A nanobody against a bacterial DUF1579 domain-containing protein

How do you grip a surface that is greasy in one place and charged in the next? On our target, a bacterial DUF1579 domain-containing protein, the site combined strands rich in aromatic side chains with loops full of acids and glycines. A binder had to cover nonpolar surface while compensating any polar groups it took out of water.

Here is the target: MLQIASSRAPAPVRTSFAAVALLTLAAGPIAAQPSPLHDPLLDRLIGEWVLEGTIEGAQVTHDVLIDRVLGQHYVRIHEVARERDSTGATAYEAIVFIGWDESSQRYACLWLDSTGGEGISGQAIGYGEASGDSIPLVFHFPDGSPFYNTFLYDRAADTWQWHLDGEVDGQRQPFARVTLSRTR

And here is the starting nanobody: QVQLQESGGGLVAAGGSLRLSCAASGNDIIFYIMGWYRQAPGKERELVASIGSSGRTNYADSVKGRFTISRDNAKNTVYLAMASLKPEDTAVYYCAAARMGWRSWGYIQEGRADYWGQGTQVTVSS

This is the structural model for those sequences.
């Protein structure tokens, strides 16, 4: 808070603030609003999943673990392809964090994966706002072009659809169409 | 470790045709976005064409309609068919590979790739 503004001011006051300190403990207007990250829609992400579908036309199967981490301040997605390349390494791995960005009032998503080059940059962070049962996120490449990453919840099936799309010459192009189904 | 070996470069008259090949070893190209780049003397390296694992292609404006990129996953090879060649196509041509994923899509467009070949010279005489 505030205060302040200034300062060589002779700060006058003193005095009997012991009661004031107790009053500030009782001051009710400080309740922190729970983060939208605890929205029930995001709770539906939590669990163990098998991801199946197409990425760039190739059929894929990934194992996915989604949990709340770091004092429940983040949702973490750990995605590991079952497919192996000819060296025996997994064909794809990602570790993703979803948090709430209070300053912009949006979800912020840090996407780190085995294909993203070196280091961590702002391009690894996408933003979005929930809309109904959808969480559309947008990332940007260095040339400014968008990449769309949308989580779509199917309440009837208790599954998620993951739609990933790039953009070329102003035209949206499908990159991935995959479904997450709970492990049984 | 992926190794990329280009072949098919050489001297050709303007208006002629040439086909470059890029043989890959060490891993399957189905896991990569593949590209051809070129660098003329005194110029920065530029993307000529790229092809994703699905076969989706992208071309520099200067080569659209004249060049065709293709891939043969069974032979682990990528090709660049060049037609209607012009003296300004003279350059060293490099094959490149970036691991397939949405984030690497942008990097290959900016001339970033995980693996590069040694290059093959194409010279177009007037």
């Amino acid at each position: 808070m505030l205060q302040i503004a200034s300062s060589r001011a002779p700060a006058p006051v003193r005095t009997s603030f012991a009661a004031v300190a107790l009053l500030t403990l009782a001051a009710g207007p400080i309740a922190a609003q729970p983060s939208p990250l605890h929205d029930p829609l995001l709770d539906r992400l939590i669990g163990e999943w098998v991801l199946e579908g197409t990425i760039e036309g190739a059929q894929v199967t990934h194992d996915v673990l989604i949990d709340r981490v770091l004092g429940q301040h983040y949702v973490r997605i750990h995605e590991v392809a079952r497919e192996r390349d000819s060296t025996g390494a997994t064909a794809y791995e990602a570790i993703v964090f979803i948090g709430w960005d209070e300053s912009s009032q949006r979800y912020a998503c840090l996407w780190l994966d085995s294909t993203g080059g070196e280091g961590i940059s702002g391009q690894a962070i996408g933003y979005g706002e929930a809309s109904g049962d959808s969480i559309p996120l947008v990332f940007h490449f260095p040339d400014g072009s968008p990449f769309y990453n949308t989580f779509l919840y199917d309440r009837a099936a208790d599954t998620w659809q993951w739609h990933l799309d790039g953009e070329v010459d102003g035209q949206r192009q499908p990159f991935a169409r995959v479904t997450l189904s709970r492990t049984r | 470790q992926v190794q990329l070996q280009e072949s098919g470069g050489g001297l050709v008259a303007a208006g002629g045709s040439l086909r470059l090949s890029c043989a890959a070893s060490g891993n399957d190209i189905i896991f990569y976005i593949m590209g051809w780049y070129r660098q003329a003397p005194g110029k920065e390296r530029e993307l000529v064409a790229s092809i994703g694992s699905s076969g989706r292609t992208n071309y520099a404006d200067s080569v659209k309609g004249r060049f065709t990129i293709s891939r043969d996953n069974a032979k682990n090879t990528v090709y660049l068919a060049m037609a209607s060649l012009k003296p300004e196509d003279t350059a060293v041509y490099y094959c490149a590979a970036a691991r397939m994923g949405w984030r690497s899509w942008g990097y290959i467009q900016e001339g970033r790739a995980d693996y590069w070949g040694q290059g093959t010279q194409v010279t177009v005489s007037s």

All structures and outcomes here were predictions, with no binding experiment behind them. Numbering runs sequentially along each chain, without an antibody scheme. Each step mutated the best design so far, which I'll call the template.

We began with G26→Q in the binder's CDR1 and S54→L in CDR2. Predicted engagement of the target waned sharply. S54 had rested against target E56, their backbones hydrogen-bonded, while G26 had only grazed the target. The variant could not be placed reliably, so we had no new contacts to explain the loss.

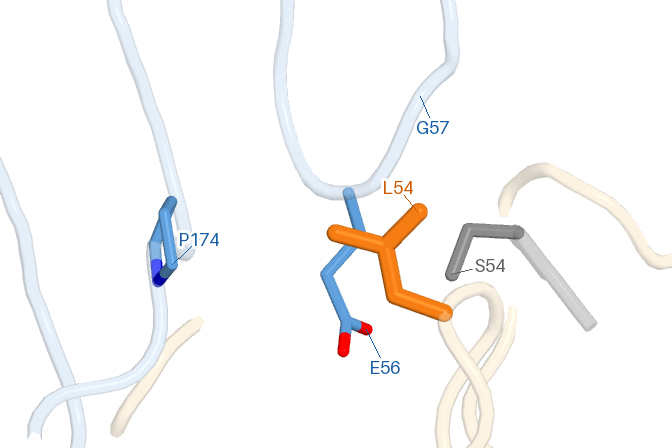
S54→L near target E56, G57 and P174, with the old side chain gray, the new one orange and target residues blue. In every panel, a dashed line is a polar contact in that particular model; the discussion ignores those that don't recur across predictions.

Next came S54→K with W105→I in CDR3. This binder was expected to bind less avidly than the template. W105 had lain against target F141, V168 and F175; in a different pose, the smaller isoleucine met target T115 instead. Lysine gave up serine's hold on target E56. Either loss could have mattered.

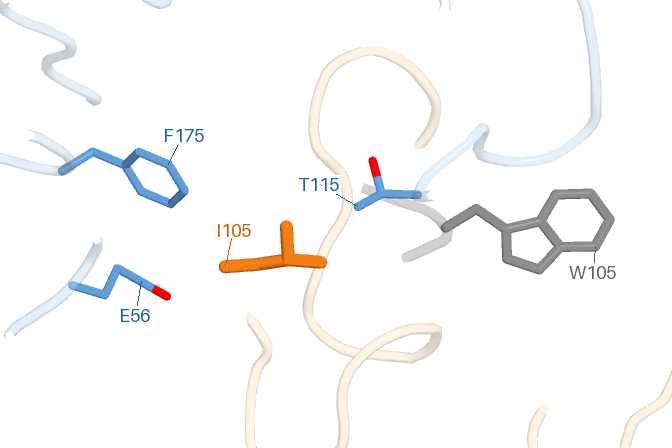
W105→I with target E56, T115 and F175, the old binder overlaid on the new pose.

The third step paired S53→G in CDR2 with S104→T in CDR3. Next to the template, this variant was predicted to bind better, and both mutations were kept. Position 53 hardly reached target E56 either way, but threonine, with its extra methyl, settled against target T115, which serine had only brushed. Binder R103 also gained contact with target D113. Closer packing or glycine's flexibility may have outweighed contacts lost elsewhere.

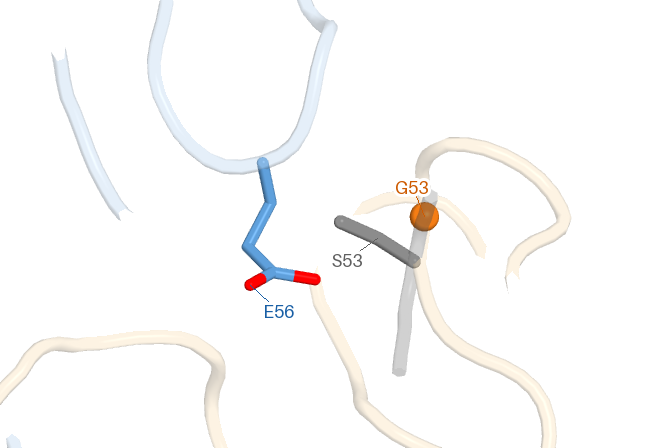
S53→G beside target E56.

Then came G52→S in CDR2 and I108→L in CDR3. Bearing these, the binder was computed to bind more strongly, and it became the template. The new hydroxyl hydrogen-bonded to target E56, and binder S54 gained a bond to the same residue. Position 108 made no lasting contact before or after, so satisfying that glutamate seemed the likelier reason, though the mutations were never separated.

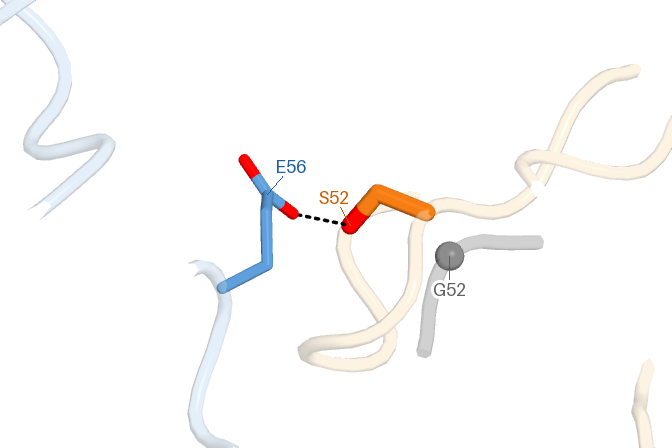
G52→S beside target E56.

Step five combined I30→S in CDR1 with R112→W in CDR3. The prediction marked the pair as strongly affinity-reducing. R112 had formed a salt bridge with target E118, whereas the uncharged tryptophan lay along target G116 and G117. Serine 30 scarcely met the target. The pose shifted, and binder F31 left target D85 and A91 for A58, so the cost may have spread beyond the lost charge pair.

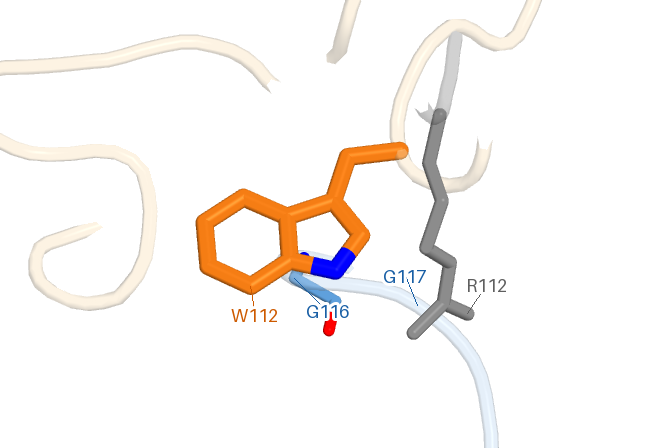
R112→W with target G116 and G117, the old binder overlaid on the new pose.

Step six brought N27→L in CDR1, with Q109→R and A113→V in CDR3. Modelled engagement intensified, and all three entered the template. Glutamine 109 had made no stable contact, but arginine paired with target E118 and hydrogen-bonded to the backbone of target G117. That plausibly repaid the loss of N27's hydrogen bonds to target D85 and S86, as did new contacts with that loop from binder V2 and G26. Position 113 stayed off the interface.

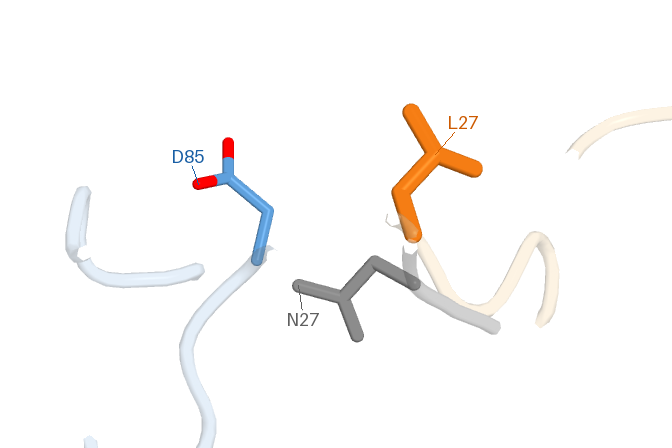
N27→L beside target D85, the old binder overlaid on the new pose.

Now consider W102→Y with R112→S, both in CDR3. This binder was expected to bind far less avidly than the template. W102 had nestled among target W111, F139, F147, L164 and F175, and R112 by now bonded to the backbone of target G116 and G117. Smaller side chains might have served neither site, but no trustworthy pose emerged to show it.

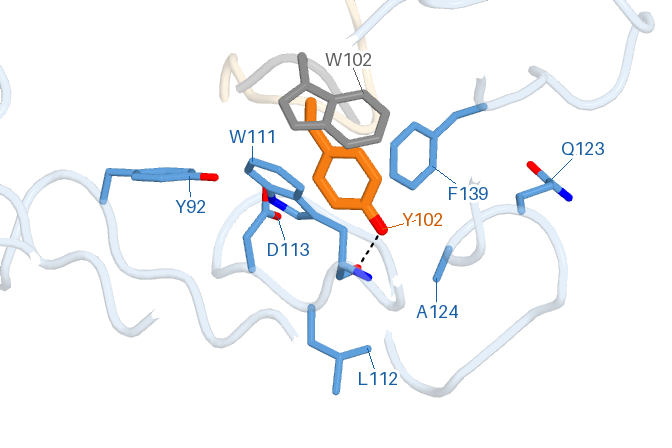
W102→Y with target residues including Y92, W111 and F139.

Step eight tried F31→L in CDR1 and S52→T. Next to the template, the variant was predicted to bind about equally well, and the template stood. Leucine kept phenylalanine's contacts with target E83 and A91, though not A58 and V60. Threonine preserved the hydrogen bond to target E56. Apparently each retained enough of the old chemistry.

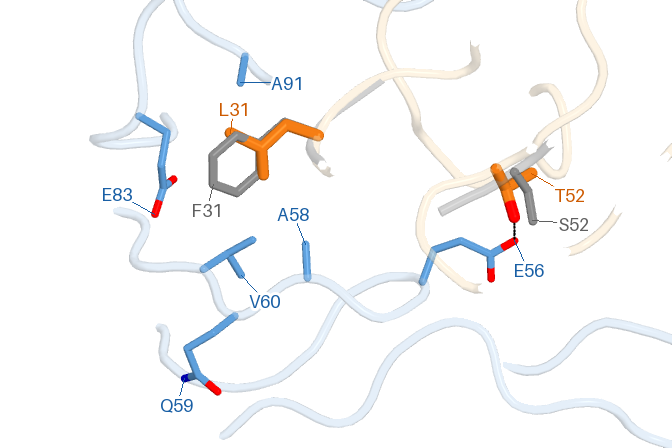
F31→L and S52→T with target residues including E56, A58, V60, E83 and A91.

Back in CDR3, G101→I arrived with R112→N. Bearing both, the binder was computed to bind much less strongly. G101 had sat just within reach of target Y92, T115 and F175, where a branched side chain might crowd the interface or distort the binder's loop. The arginine that held the target's glycines was gone too. Without a dependable pose, this step alone could not separate those explanations.

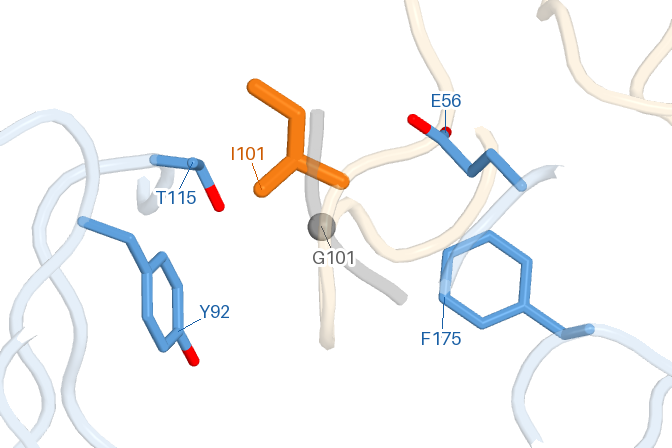
G101→I with target E56, Y92, T115 and F175.

Step ten joined S52→A to W105→F. The predicted effect was a large reduction in affinity. Alanine could not hydrogen-bond to target E56, and binder S54 lost a backbone bond to it as well. Phenylalanine still met target F141, F147 and F175, trading Q173 for V168. The missing hydroxyl, the smaller ring or both could have been responsible.

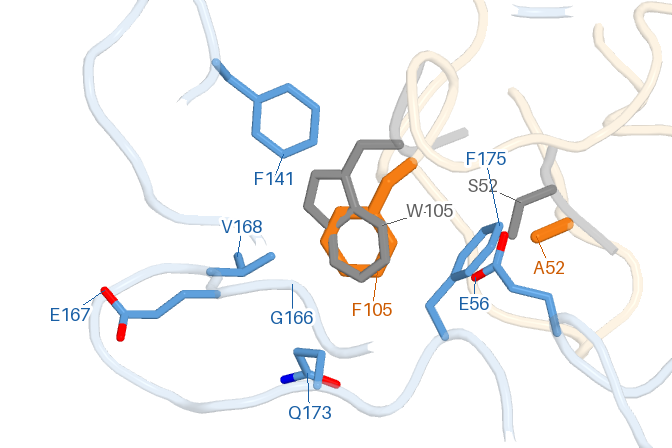
W105→F and S52→A with target residues including E56, F141, V168 and F175.

Then came M100→R and W102→L in CDR3. Computed engagement fell steeply. Arginine stayed against target E56 without forming a salt bridge, and lost methionine's contact with target F175. Leucine kept target W111, L164 and F175 but exchanged F139 and F147 for I55 and Y92. My reading is that the pair covered the aromatic patch less completely.

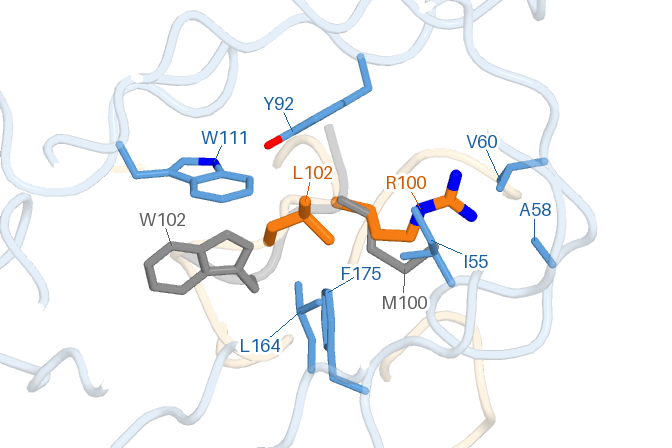
W102→L and M100→R with target residues including I55, Y92, W111, L164 and F175.

In CDR2, S52→N was tried with S54→I. This binder was expected to bind less avidly than the template. Asparagine still hydrogen-bonded to target E56, but isoleucine merely leaned on it, without any of serine's hydrogen bonds. Like the leucine and lysine variants, this suggested that position 54 suited a small polar residue, although each had carried a second mutation.

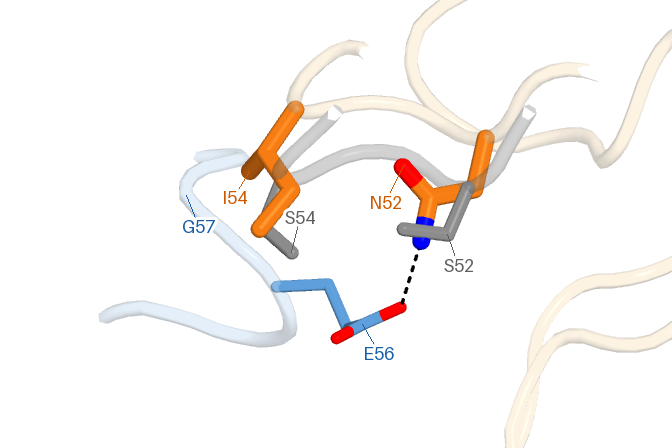
S54→I and S52→N beside target E56 and G57.

Step thirteen combined G26→Y with R99→N and M100→L in CDR3. Next to the template, the variant was predicted to bind worse. Tyrosine touched target S86 but lost glycine's backbone-to-backbone bond there. Asparagine replaced arginine's bond to target T90 with bonds to A91, S114 and T115. Leucine lost target F175, and binder F31 lost target A58 and V60. The new hydrogen bonds apparently did not make up for the packing given away.

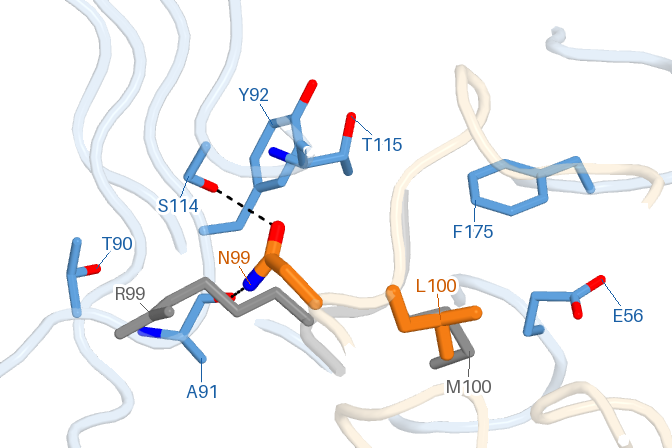
R99→N and M100→L with target residues including E56, T90, S114, T115 and F175.

Next were R56→K in CDR2, with R109→Y and Y115→F in CDR3. The prediction classed them as affinity-reducing. Lysine did not keep binder R56's salt bridge to target E56. Tyrosine 109 offered target E118 a neutral hydrogen bond in place of a charge pair, and phenylalanine 115 lacked the hydroxyl that had bonded to target D85. Each gave up something at a target acid, so none could be singled out.

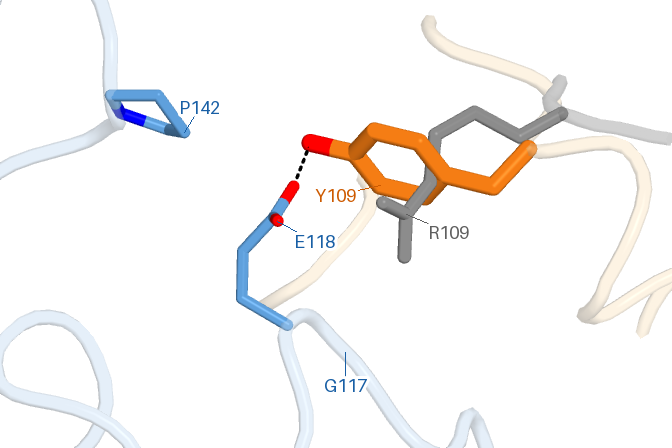
R109→Y with target G117, E118 and P142.

Step fifteen paired R56→H with R112→N. Predicted engagement persisted essentially unchanged, and the template stayed. Histidine traded the salt bridge for contact with target V168, while asparagine still bonded to the target's backbone, now at T115 and G117. Neither arginine seemed indispensable here, which made G101→I the likelier cause of the drop in step nine.

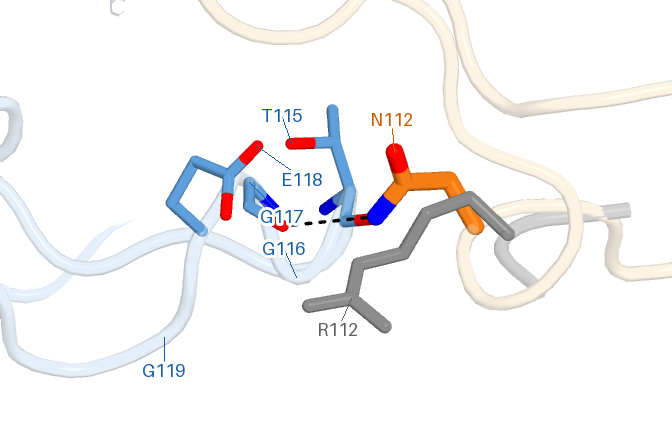
R112→N beside the target loop from T115 to G119.

The best design overall was therefore the one from step six, predicted to bind far better than the start. It carried N27→L, G52→S, S53→G, S104→T, I108→L, Q109→R and A113→V.

Here is its sequence: QVQLQESGGGLVAAGGSLRLSCAASGLDIIFYIMGWYRQAPGKERELVASISGSGRTNYADSVKGRFTISRDNAKNTVYLAMASLKPEDTAVYYCAAARMGWRTWGYLREGRVDYWGQGTQVTVSS

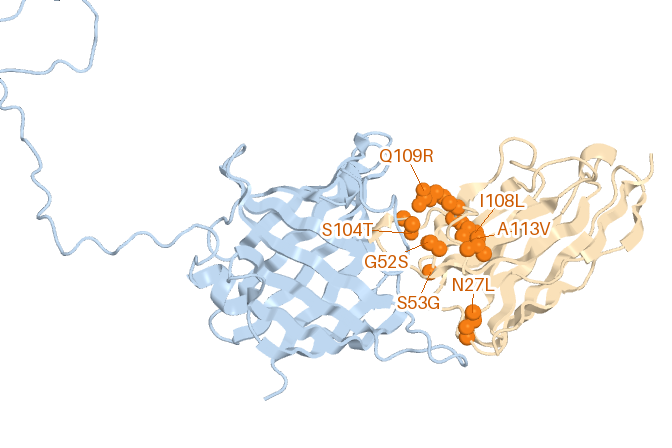
The final complex, with the target pale blue, the binder pale orange and side chains that differ from the start as orange spheres.

So what did this target want? On its hydrophobic strands, the predictions favored large nonpolar side chains from the binder: tryptophans at 102 and 105 and methionine at 100, with glycine at 101. Binder R103, never varied, held target W111, and position 31 accepted phenylalanine or leucine.

On the loops, the predictions favored partners for the acids. That meant small hydroxyl residues at binder 52 and 54 for target E56, arginine at 109 for target E118, and tyrosine at 115 for target D85. Arginine or asparagine at binder 112 served the target's glycine-rich backbone, and glycine at 26 lay against target S86.

Since mutations always came in groups, these preferences remained inferences. With that caution, the predictions favored designs that avoided shrinking the tryptophans, adding bulk at binder 26, 54 or 101, or stripping hydroxyls and charge partners from around the target's acids.